# Editing a minibinder against a MarR family regulator

The target is a DNA-binding transcriptional regulator of the MarR family from Bradyrhizobium.

Target sequence: MPETAARDDVKGQELQLGLHGQRLGFRVRRLHHLLSQRVVEAFAPYGLRPGSLTMMVLISANPGYSQVELSRIGNLDKSAIVTIVDDLETRGLAIRGRSSSDRRRNSLFLTAQGEKLMKEMHQLAMATEQPLRDGLSPEEFDQLFELLEKARALVATAS

Starting binder sequence: MSEAQEFFGYQIKFNEAMPFYLKFKEILKDFYEKNKENFTEEMLRDFIRDFLKEKKGKIPTLTSEEMLEEFIEMFLDFIEIDYPEIINQ

Modelled complex:
């Protein structure tokens, strides 16, 4: 067990994680948490609703999908999707193509402005990872990237 | 629903929670210090719940009591990372 003095005398030292430090999942959550905060700070100047980049990425990758089709992702309430898409449309970042009288069934597309902004925000999100690229060798970074995907696949296919 | 579809749904909710959690952090430390001697997890859950209810109209995915409980659990997970002393007394 760590000595009591170590807990009381943390003078700028890294907090001891205890048993949580043995779990890969906790370490992954901790890294994701830190990176997510950097992304929130980087995106703040755009004044977009949270989730806007993710929605733009989905629309761009699935052009012509309707709000109904997008709402099946993640079992989200249709009203949540409508709110995000309406905001994007008001900002000129997305448009609804005319396909039916039900607006939720209309095909969704990004505008040229939306595509440009999505790509700019993606690059900014990539830039938030710079401390990892600076602190790891290129080989270490590539290996980390590959091992994270391998780990995801192993867990996703475990019976 | 595929694993990828479930993850994107989770990611949307997570992206909505994080900015509000960062605002919540601004008031959490004062709340904890004022209640430290009698602090309970239920007090923390109620404080989170009150904060989230106040923001209800600003969080598109927060549309039900079930979703409110999901957001409370996300905040608790974030607090465990940022302030383990509050959670793991």
């Amino acid at each position: 067990m760590p000595e009591t003095a170590a807990r009381d005398d943390v003078k700028g030292q890294e907090l001891q994680l205890g048993l949580h430090g043995q779990r890969l999942g906790f370490r992954v959550r901790r890294l994701h948490h830190l990176l997510s905060q950097r992304v929130v700070e980087a995106f703040a100047p755009y004044g977009l609703r949270p989730g806007s980049l993710t929605m733009m990425v989905l629309i761009s990758a699935n052009p012509g999908y309707s709000q109904v089709e997008l709402s099946r992702i993640g079992n989200l309430d249709k009203s949540a999707i409508v709110t995000i898409v309406d905001d994007l449309e008001t900002r000129g970042l997305a448009i609804r193509g005319r396909s039916s009288s039900d607006r939720r069934r209309n095909s969704l597309f990004l505008t040229a402005q939306g595509e440009k902004l999505m790509k700019e925000m993606h690059q900014l999100a990539m830039a938030t990872e710079q401390p990892l690229r600076d602190g790891l060798s290129p080989e270490e970074f590539d290996q980390l990237f590959e091992l994270l995907e391998k780990a995801r696949a192993l867990v996703a296919t475990a019976s | 629903m595929s694993e990828a579809q479930e993850f994107f749904g989770y990611q949307i909710k997570f992206n909505e929670a994080m900015p509000f959690y960062l605002k919540f952090k601004e008031i959490l430390k004062d709340f904890y210090e004022k209640n430290k001697e009698n602090f309970t997890e239920e007090m923390l859950r109620d404080f989170i719940r009150d904060f989230l209810k106040e923001k209800k109209g600003k969080i598109p995915t927060l549309t039900s009591e079930e979703m409110l409980e999901e957001f409370i659990e996300m905040f608790l997970d974030f607090i465990e990372i940022d302030y383990p002393e509050i959670i793991n007394q």

All structures and changes in binding described here are computational predictions, and none has been checked by experiment.

## Helix 1 and the flanking contacts

Problem: Pro19, in the binder's first helix, rests against the target's Val40 and Pro50. What happens with alanine in place of Pro19?

Solution: The design is predicted to bind far more tightly and becomes the template, the basis for further edits. Ala19 keeps only the Pro50 contact, while the backbone of binder Gly9 gains a hydrogen bond to that of target Gly74. Proline disrupts helices, so alanine probably lets this one settle better against the target.

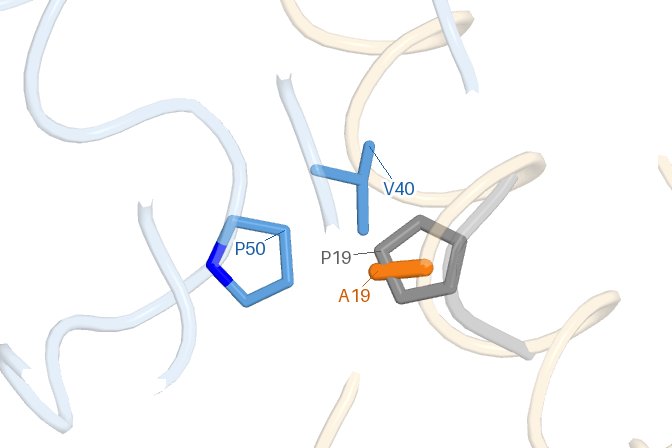
Alanine in place of Pro19 beside target Val40 and Pro50, with the old side chain gray, the new one orange and target residues blue. Dashes in these pictures mark polar contacts in a single prediction; the discussion ignores those that don't recur across predictions.

Problem: Binder Tyr21 grazes target His33, Thr61 meets target Ala80, and Asp82 hydrogen bonds to His33. What follows from lysine in place of Tyr21, alanine in place of Thr61 and glutamate in place of Asp82?

Solution: This design ranks far worse, and the template stays. No reliable placement of the binder emerges, so there are no new contacts to read, and this design alone cannot single out a cause.

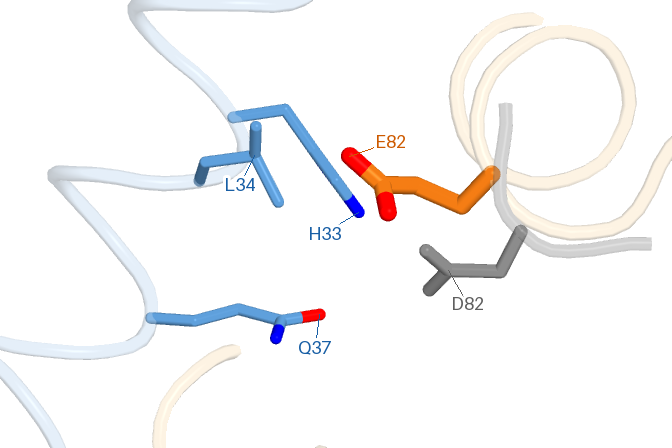
Glutamate in place of Asp82, overlaid on the template's pose near target His33, Leu34 and Gln37.

Problem: Binder Gly9 bonds to the target's Gly74 backbone, Gln11 touches target Thr54, and Pro60 lies against target Ala80, Thr83 and Ile84. How does a design fare with isoleucine in place of Gly9, glutamate in place of Gln11 and aspartate in place of Pro60?

Solution: The edits are predicted to weaken binding. Glu11 hydrogen bonds to Thr54 and Asp60 forms a salt bridge with target Arg49, but the Gly74 bond and Ile84 contact disappear. The new polar contacts may not repay the cost of taking charges out of water, though the edits cannot be separated.

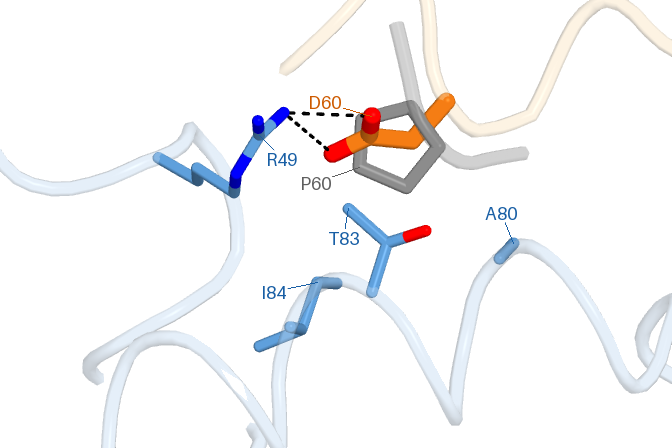
Aspartate in place of Pro60, with target Arg49, Ala80, Thr83 and Ile84.

Problem: Gly9 meets target Gly74 through its backbone. What does glutamine in place of Gly9 do alone?

Solution: It is predicted to destabilize the complex greatly. Gln9 hydrogen bonds to target Asn75 and touches Leu76, but the Gly74 bond goes, as does the contact of binder Ile12 with target Gly51. A side chain here seems to hinder the helix's close approach.

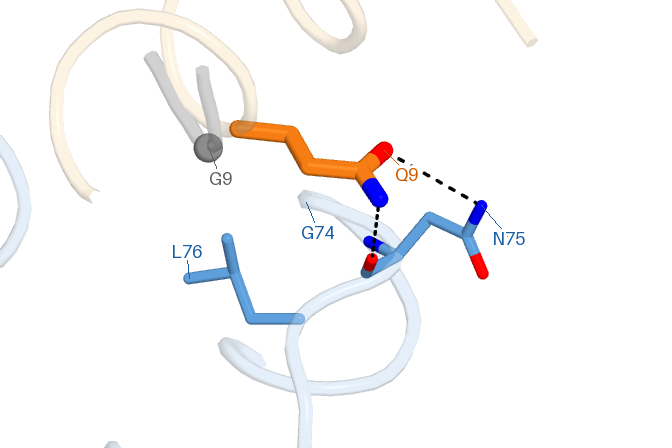
Glutamine in place of Gly9, beside target Gly74, Asn75 and Leu76.

## Helices 2 and 3 and the loop between them

Problem: Binder Glu3 forms a salt bridge with target Arg152, Lys58 brushes target Arg49, and Phe78 leans on target His33. What comes of aspartate in place of Glu3, glycine in place of Lys58 and lysine in place of Phe78?

Solution: The result is far inferior by the score. All three positions keep their partners, although binder Met18 loses target His33 and Ser36. Glycine may loosen helix 2, or lysine may suit His33 poorly, but neither effect is isolated.

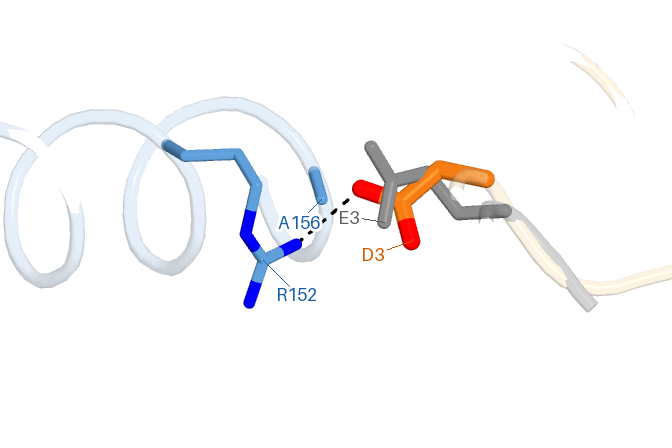
Aspartate in place of Glu3, near target Arg152 and Ala156.

Problem: In the binder's loop, Pro60 covers target Ala80, Thr83 and Ile84. What is the effect of valine in place of Pro60?

Solution: Predicted binding is essentially unchanged, so the template stands. Val60 keeps those partners and also reaches target Arg49, suggesting that either compact nonpolar residue fits this patch.

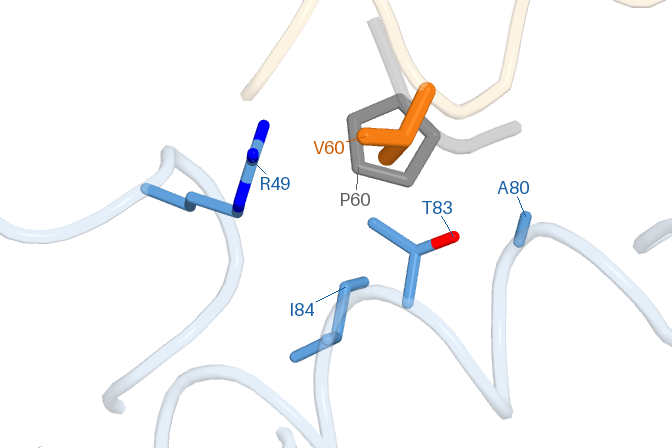
Valine in place of Pro60, with target Arg49, Ala80, Thr83 and Ile84.

Problem: The binder's Glu41, in helix 2, makes no lasting contact with the target. How does leucine in place of Glu41 compare?

Solution: It ranks about level and is not kept. Leu41 finds no steady partner either, which probably explains why losing the charge matters so little.

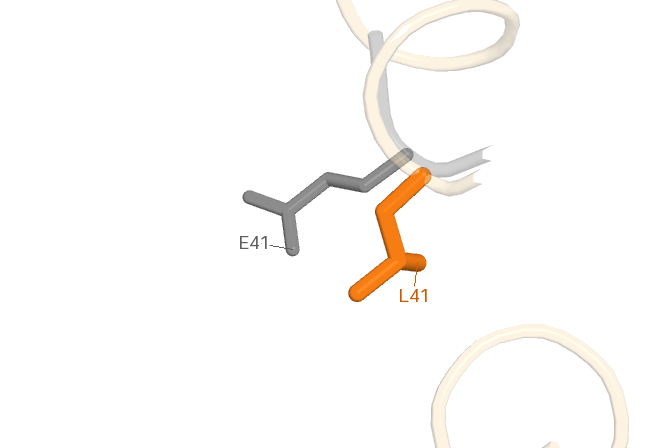
Leucine in place of binder Glu41, with no target residue close enough to draw.

Problem: Phe78, in binder helix 3, sits against target His33. What happens with proline in place of Phe78?

Solution: The design is comparable by the score, and the template keeps phenylalanine. Pro78 still touches His33, so an aromatic ring appears dispensable. The contacts do not explain why this helix tolerates proline.

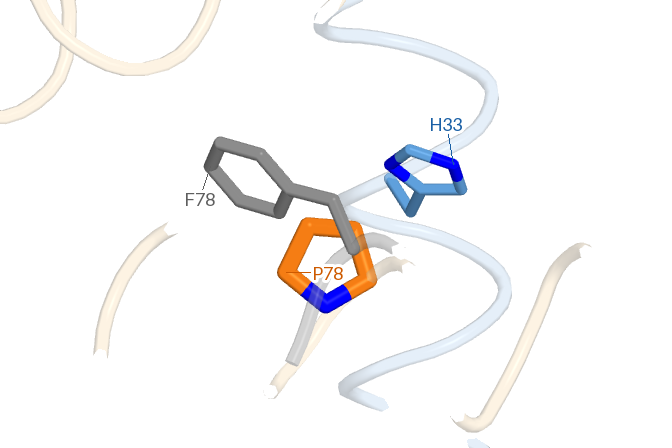
Proline in place of Phe78, next to target His33.

Problem: Binder Phe14 touches target His32 and Ser36, Lys58 skims target Arg49, and Pro60 meets target Ala80, Thr83 and Ile84. What about histidine in place of Phe14, glutamate in place of Lys58 and valine in place of Pro60?

Solution: Together they are predicted to strengthen binding, and all three enter the template. His14 stays against His32, Val60 adds Arg49, and Glu58 makes only glancing contact with that arginine. Since valine alone changes little, the gain plausibly involves a more polar ring at 14 or a charge opposite to Arg49 at 58, but no one edit can be credited.

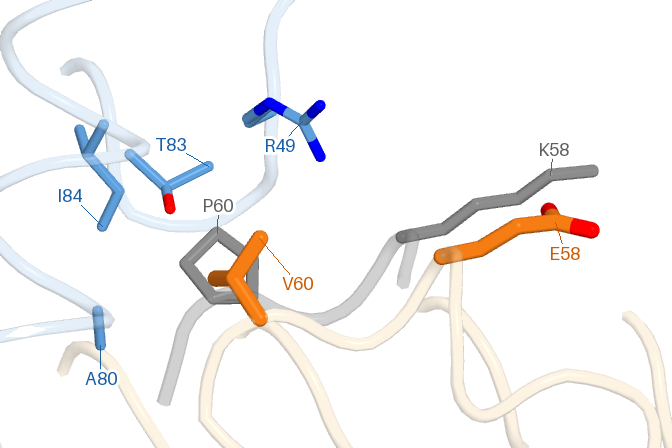
Valine in place of Pro60 and glutamate in place of Lys58, with target Arg49, Ala80, Thr83 and Ile84.

Problem: Thr63, in the binder's loop, hydrogen bonds to the target's Asp77. Where does tyrosine in place of Thr63 rank?

Solution: It ranks about the same, and threonine stays. Tyr63 lies against that aspartate without the hydrogen bond, so either the bond contributes little or the ring makes up for it.

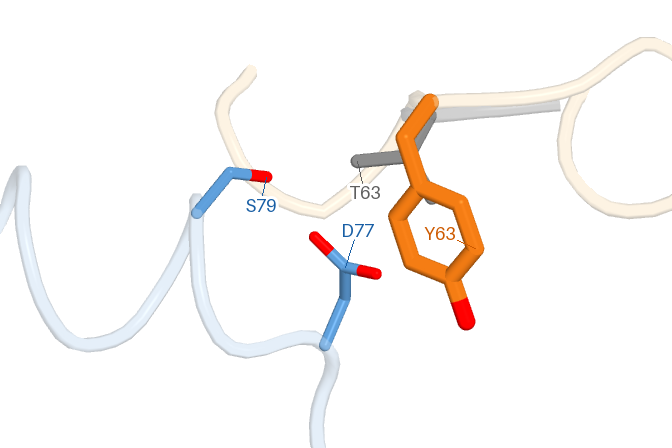
Tyrosine in place of Thr63, near target Asp77 and Ser79.

Problem: Binder Asp82 both touches target His33 and hydrogen bonds to it. What does glutamate in place of Asp82 do by itself?

Solution: The design ranks far worse, and its bound arrangement cannot be modelled with confidence. The charge is unchanged, so the extra methylene probably puts the carboxylate out of position for His33. This edit could also suffice to explain the earlier result with Lys21 and Ala61.

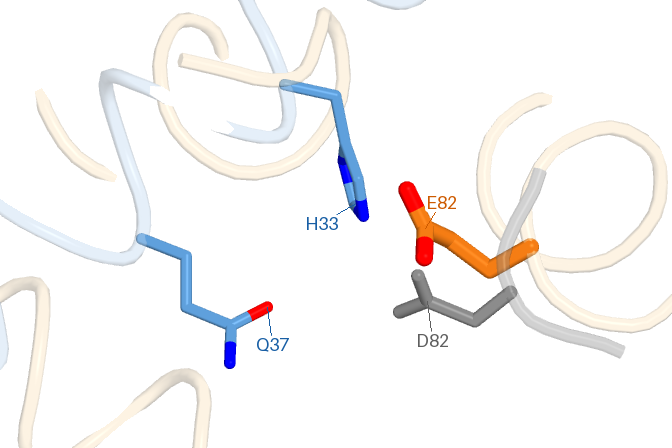
Glutamate in place of Asp82, superimposed on the template's pose beside target His33 and Gln37.

Problem: Binder Phe78 offers target His33 a nonpolar face. What follows from glutamine in place of Phe78?

Solution: This design is predicted to bind more weakly. Gln78 still reaches His33, and no other contact changes. Given that proline is tolerated, the position seems to prefer a rigid nonpolar surface to a flexible polar one.

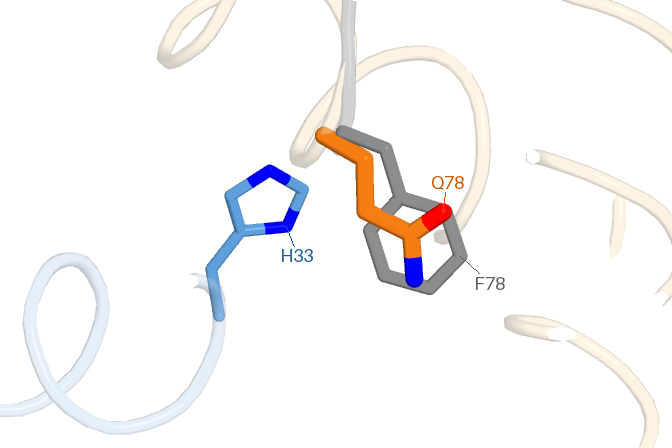
Glutamine in place of Phe78, against target His33.

## Along helix 1 and across to helix 3

Problem: Binder Met1 grazes target Arg72, Gly9 now only brushes target Leu76, and Val60 contacts target Arg49, Ala80, Thr83 and Ile84. What results from tyrosine in place of Met1, tyrosine in place of Gly9 and glutamine in place of Val60?

Solution: The design is inferior by the score. Tyr1 has no steady partner, Tyr9 meets target Asn75 and Leu76, and Gln60 hydrogen bonds to Thr83 while losing Arg49 and Ile84. Bulk at 9 and reduced nonpolar contact at 60 are both plausible causes.

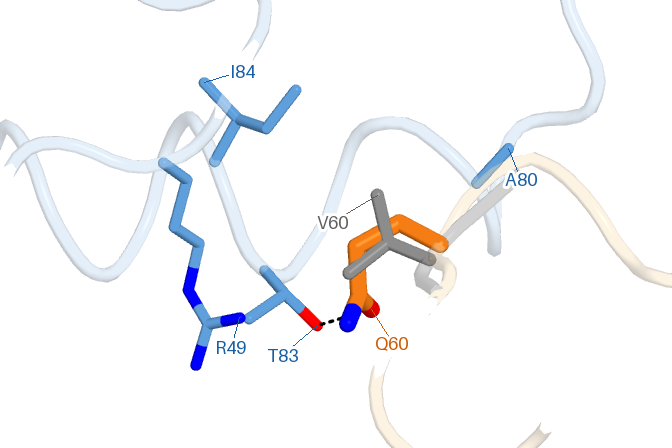
Glutamine in place of Val60, with target Arg49, Ala80, Thr83 and Ile84.

Problem: Binder Asn15 lightly touches target Val40, Pro50, Gly51 and Thr54, while Gly9 lies near target Leu76 and Phe78 against target His33. How do glutamate in place of Gly9, aspartate in place of Asn15 and leucine in place of Phe78 fare?

Solution: They are predicted to destabilize the complex. Yet Glu9 hydrogen bonds to target Asn75 and the Gly74 backbone, Asp15 bonds to Thr54, and Leu78 retains His33. The contacts do not explain the decline, though partly burying new charges may be costly.

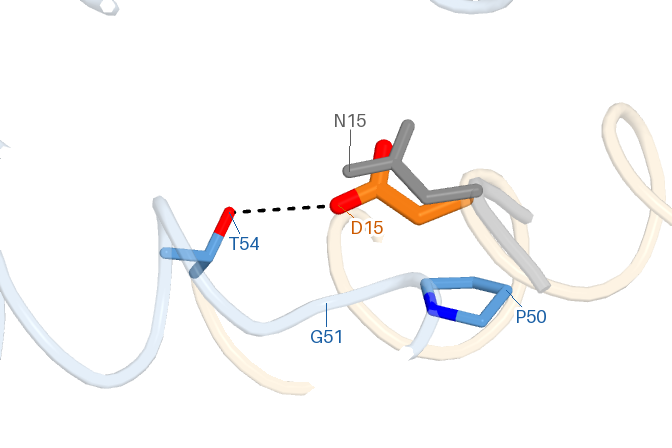
Aspartate in place of Asn15, beside target Pro50, Gly51 and Thr54.

Problem: Binder Phe8 rests on target Thr54 and Leu58, Gly9 skims target Leu76, and Asp50 has no regular partner on the target. What happens with isoleucine in place of Phe8, valine in place of Gly9 and glutamate in place of Asp50?

Solution: The combination ranks worse. Ile8 keeps Leu58 but loses Thr54, Val9 presses against target Asn75 and Leu76, and Glu50 stays out of contact. The smaller side chain at 8 or crowding at 9 could be responsible.

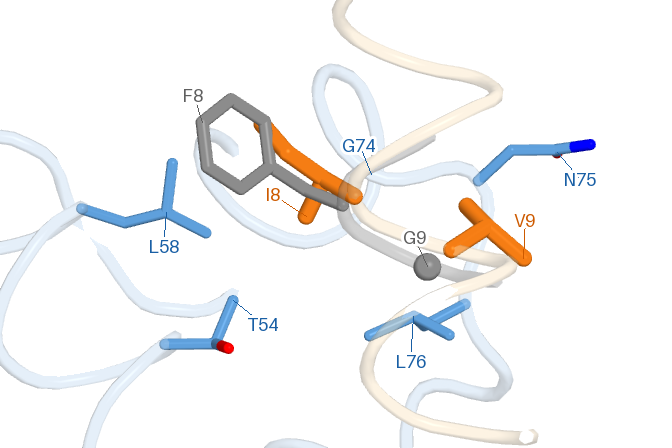
Isoleucine in place of Phe8 and valine in place of Gly9, with target Thr54, Leu58, Gly74, Asn75 and Leu76.

Problem: Binder Gln11 brushes target Thr54, Glu16 lies on target Pro50, and Glu80 just reaches target His20 and Arg29. What comes of arginine in place of Gln11, aspartate in place of Glu16 and leucine in place of Glu80?

Solution: Weaker binding is predicted, so the template is unchanged. The contacts shift too little to show why, although removing a negative charge near Arg29 may forfeit some attraction.

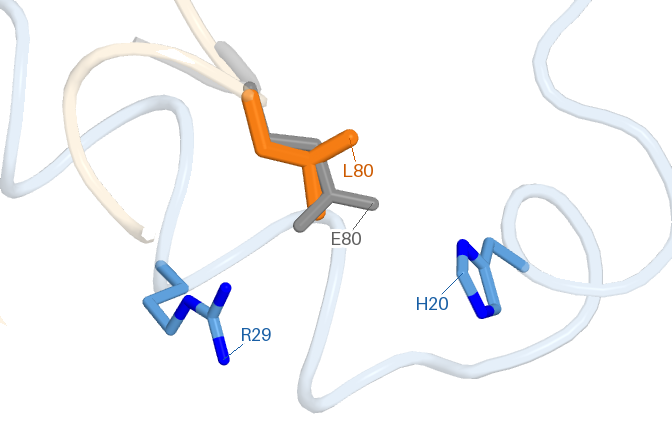
Leucine in place of Glu80, near target His20 and Arg29.

Problem: Binder Asn15 sits loosely among target Val40, Pro50, Gly51 and Thr54. What does leucine in place of Asn15 do?

Solution: The design is superior by the score and becomes the template. The leucine makes light contact with the same residues and with target Val39. These surroundings are largely nonpolar, so leucine probably suits them better than an amide, even without a snug fit.

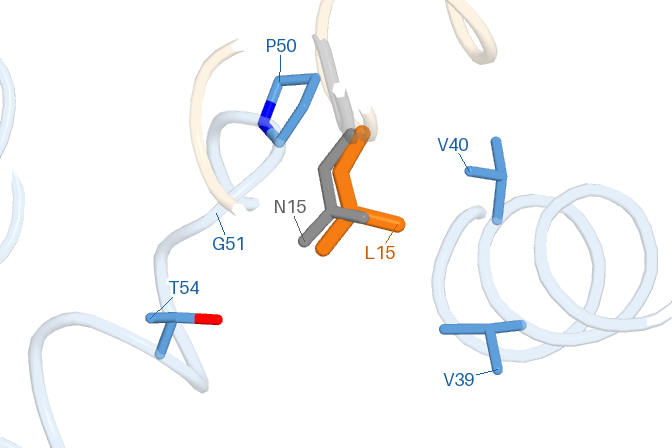
Leucine in place of Asn15, among target Val39, Val40, Pro50, Gly51 and Thr54.

Problem: In this template, binder Phe78 still rests against target His33. How does glutamine in place of Phe78 fare here?

Solution: It is again predicted to weaken binding and is dropped. Gln78 keeps His33, and the binder's Asp77 gains a salt bridge to target Arg29, which apparently does not offset losing the nonpolar ring.

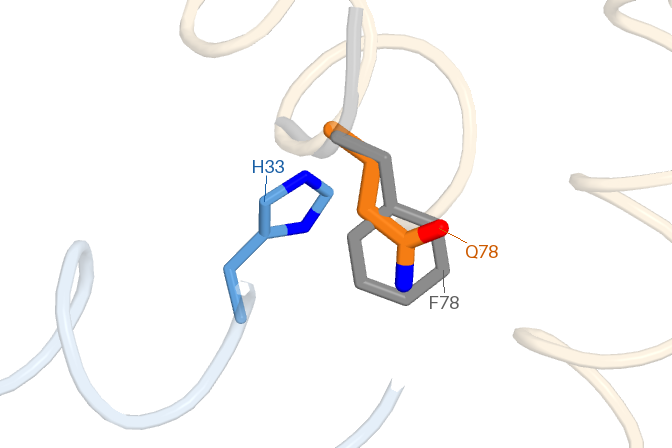
Glutamine in place of Phe78, beside target His33.

## The whole interface

The best design ranks far better than the start and has a confidently predicted interface. It carries histidine in place of Phe14, leucine in place of Asn15, alanine in place of Pro19, glutamate in place of Lys58 and valine in place of Pro60.

Final binder sequence: MSEAQEFFGYQIKHLEAMAFYLKFKEILKDFYEKNKENFTEEMLRDFIRDFLKEKKGEIVTLTSEEMLEEFIEMFLDFIEIDYPEIINQ

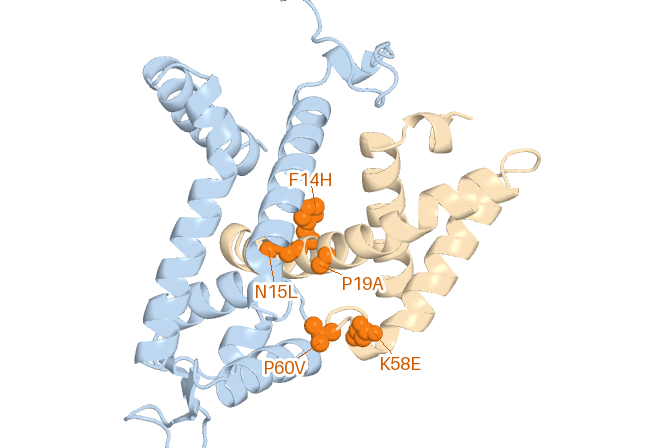
The final complex, with the target pale blue, the binder pale orange and side chains that differ from the start as orange spheres.

The predictions favor a regular first helix with a largely nonpolar face. Binder Phe8 and Ile12 cover the target around Thr54, Leu58 and Leu76, while Met18 and Leu22 meet target Gln37 and Val40. Alanine is preferred to proline at 19, and leucine to asparagine at 15. His14 hydrogen bonds to target Ser36 in the final model, though its own contribution is unknown. Position 9 is best left as glycine: every design with a side chain there ranks worse, although only glutamine is tested alone.

In the binder's loop, the predictions favor proline or valine at 60, against target Thr83 and Ile84. Around target His33, they favor the short aspartate at binder position 82 and phenylalanine at 78, where proline is also tolerated. They argue against lengthening Asp82, putting glutamine at 78, or counting on added hydrogen bonds and salt bridges to compensate for a poorer fit.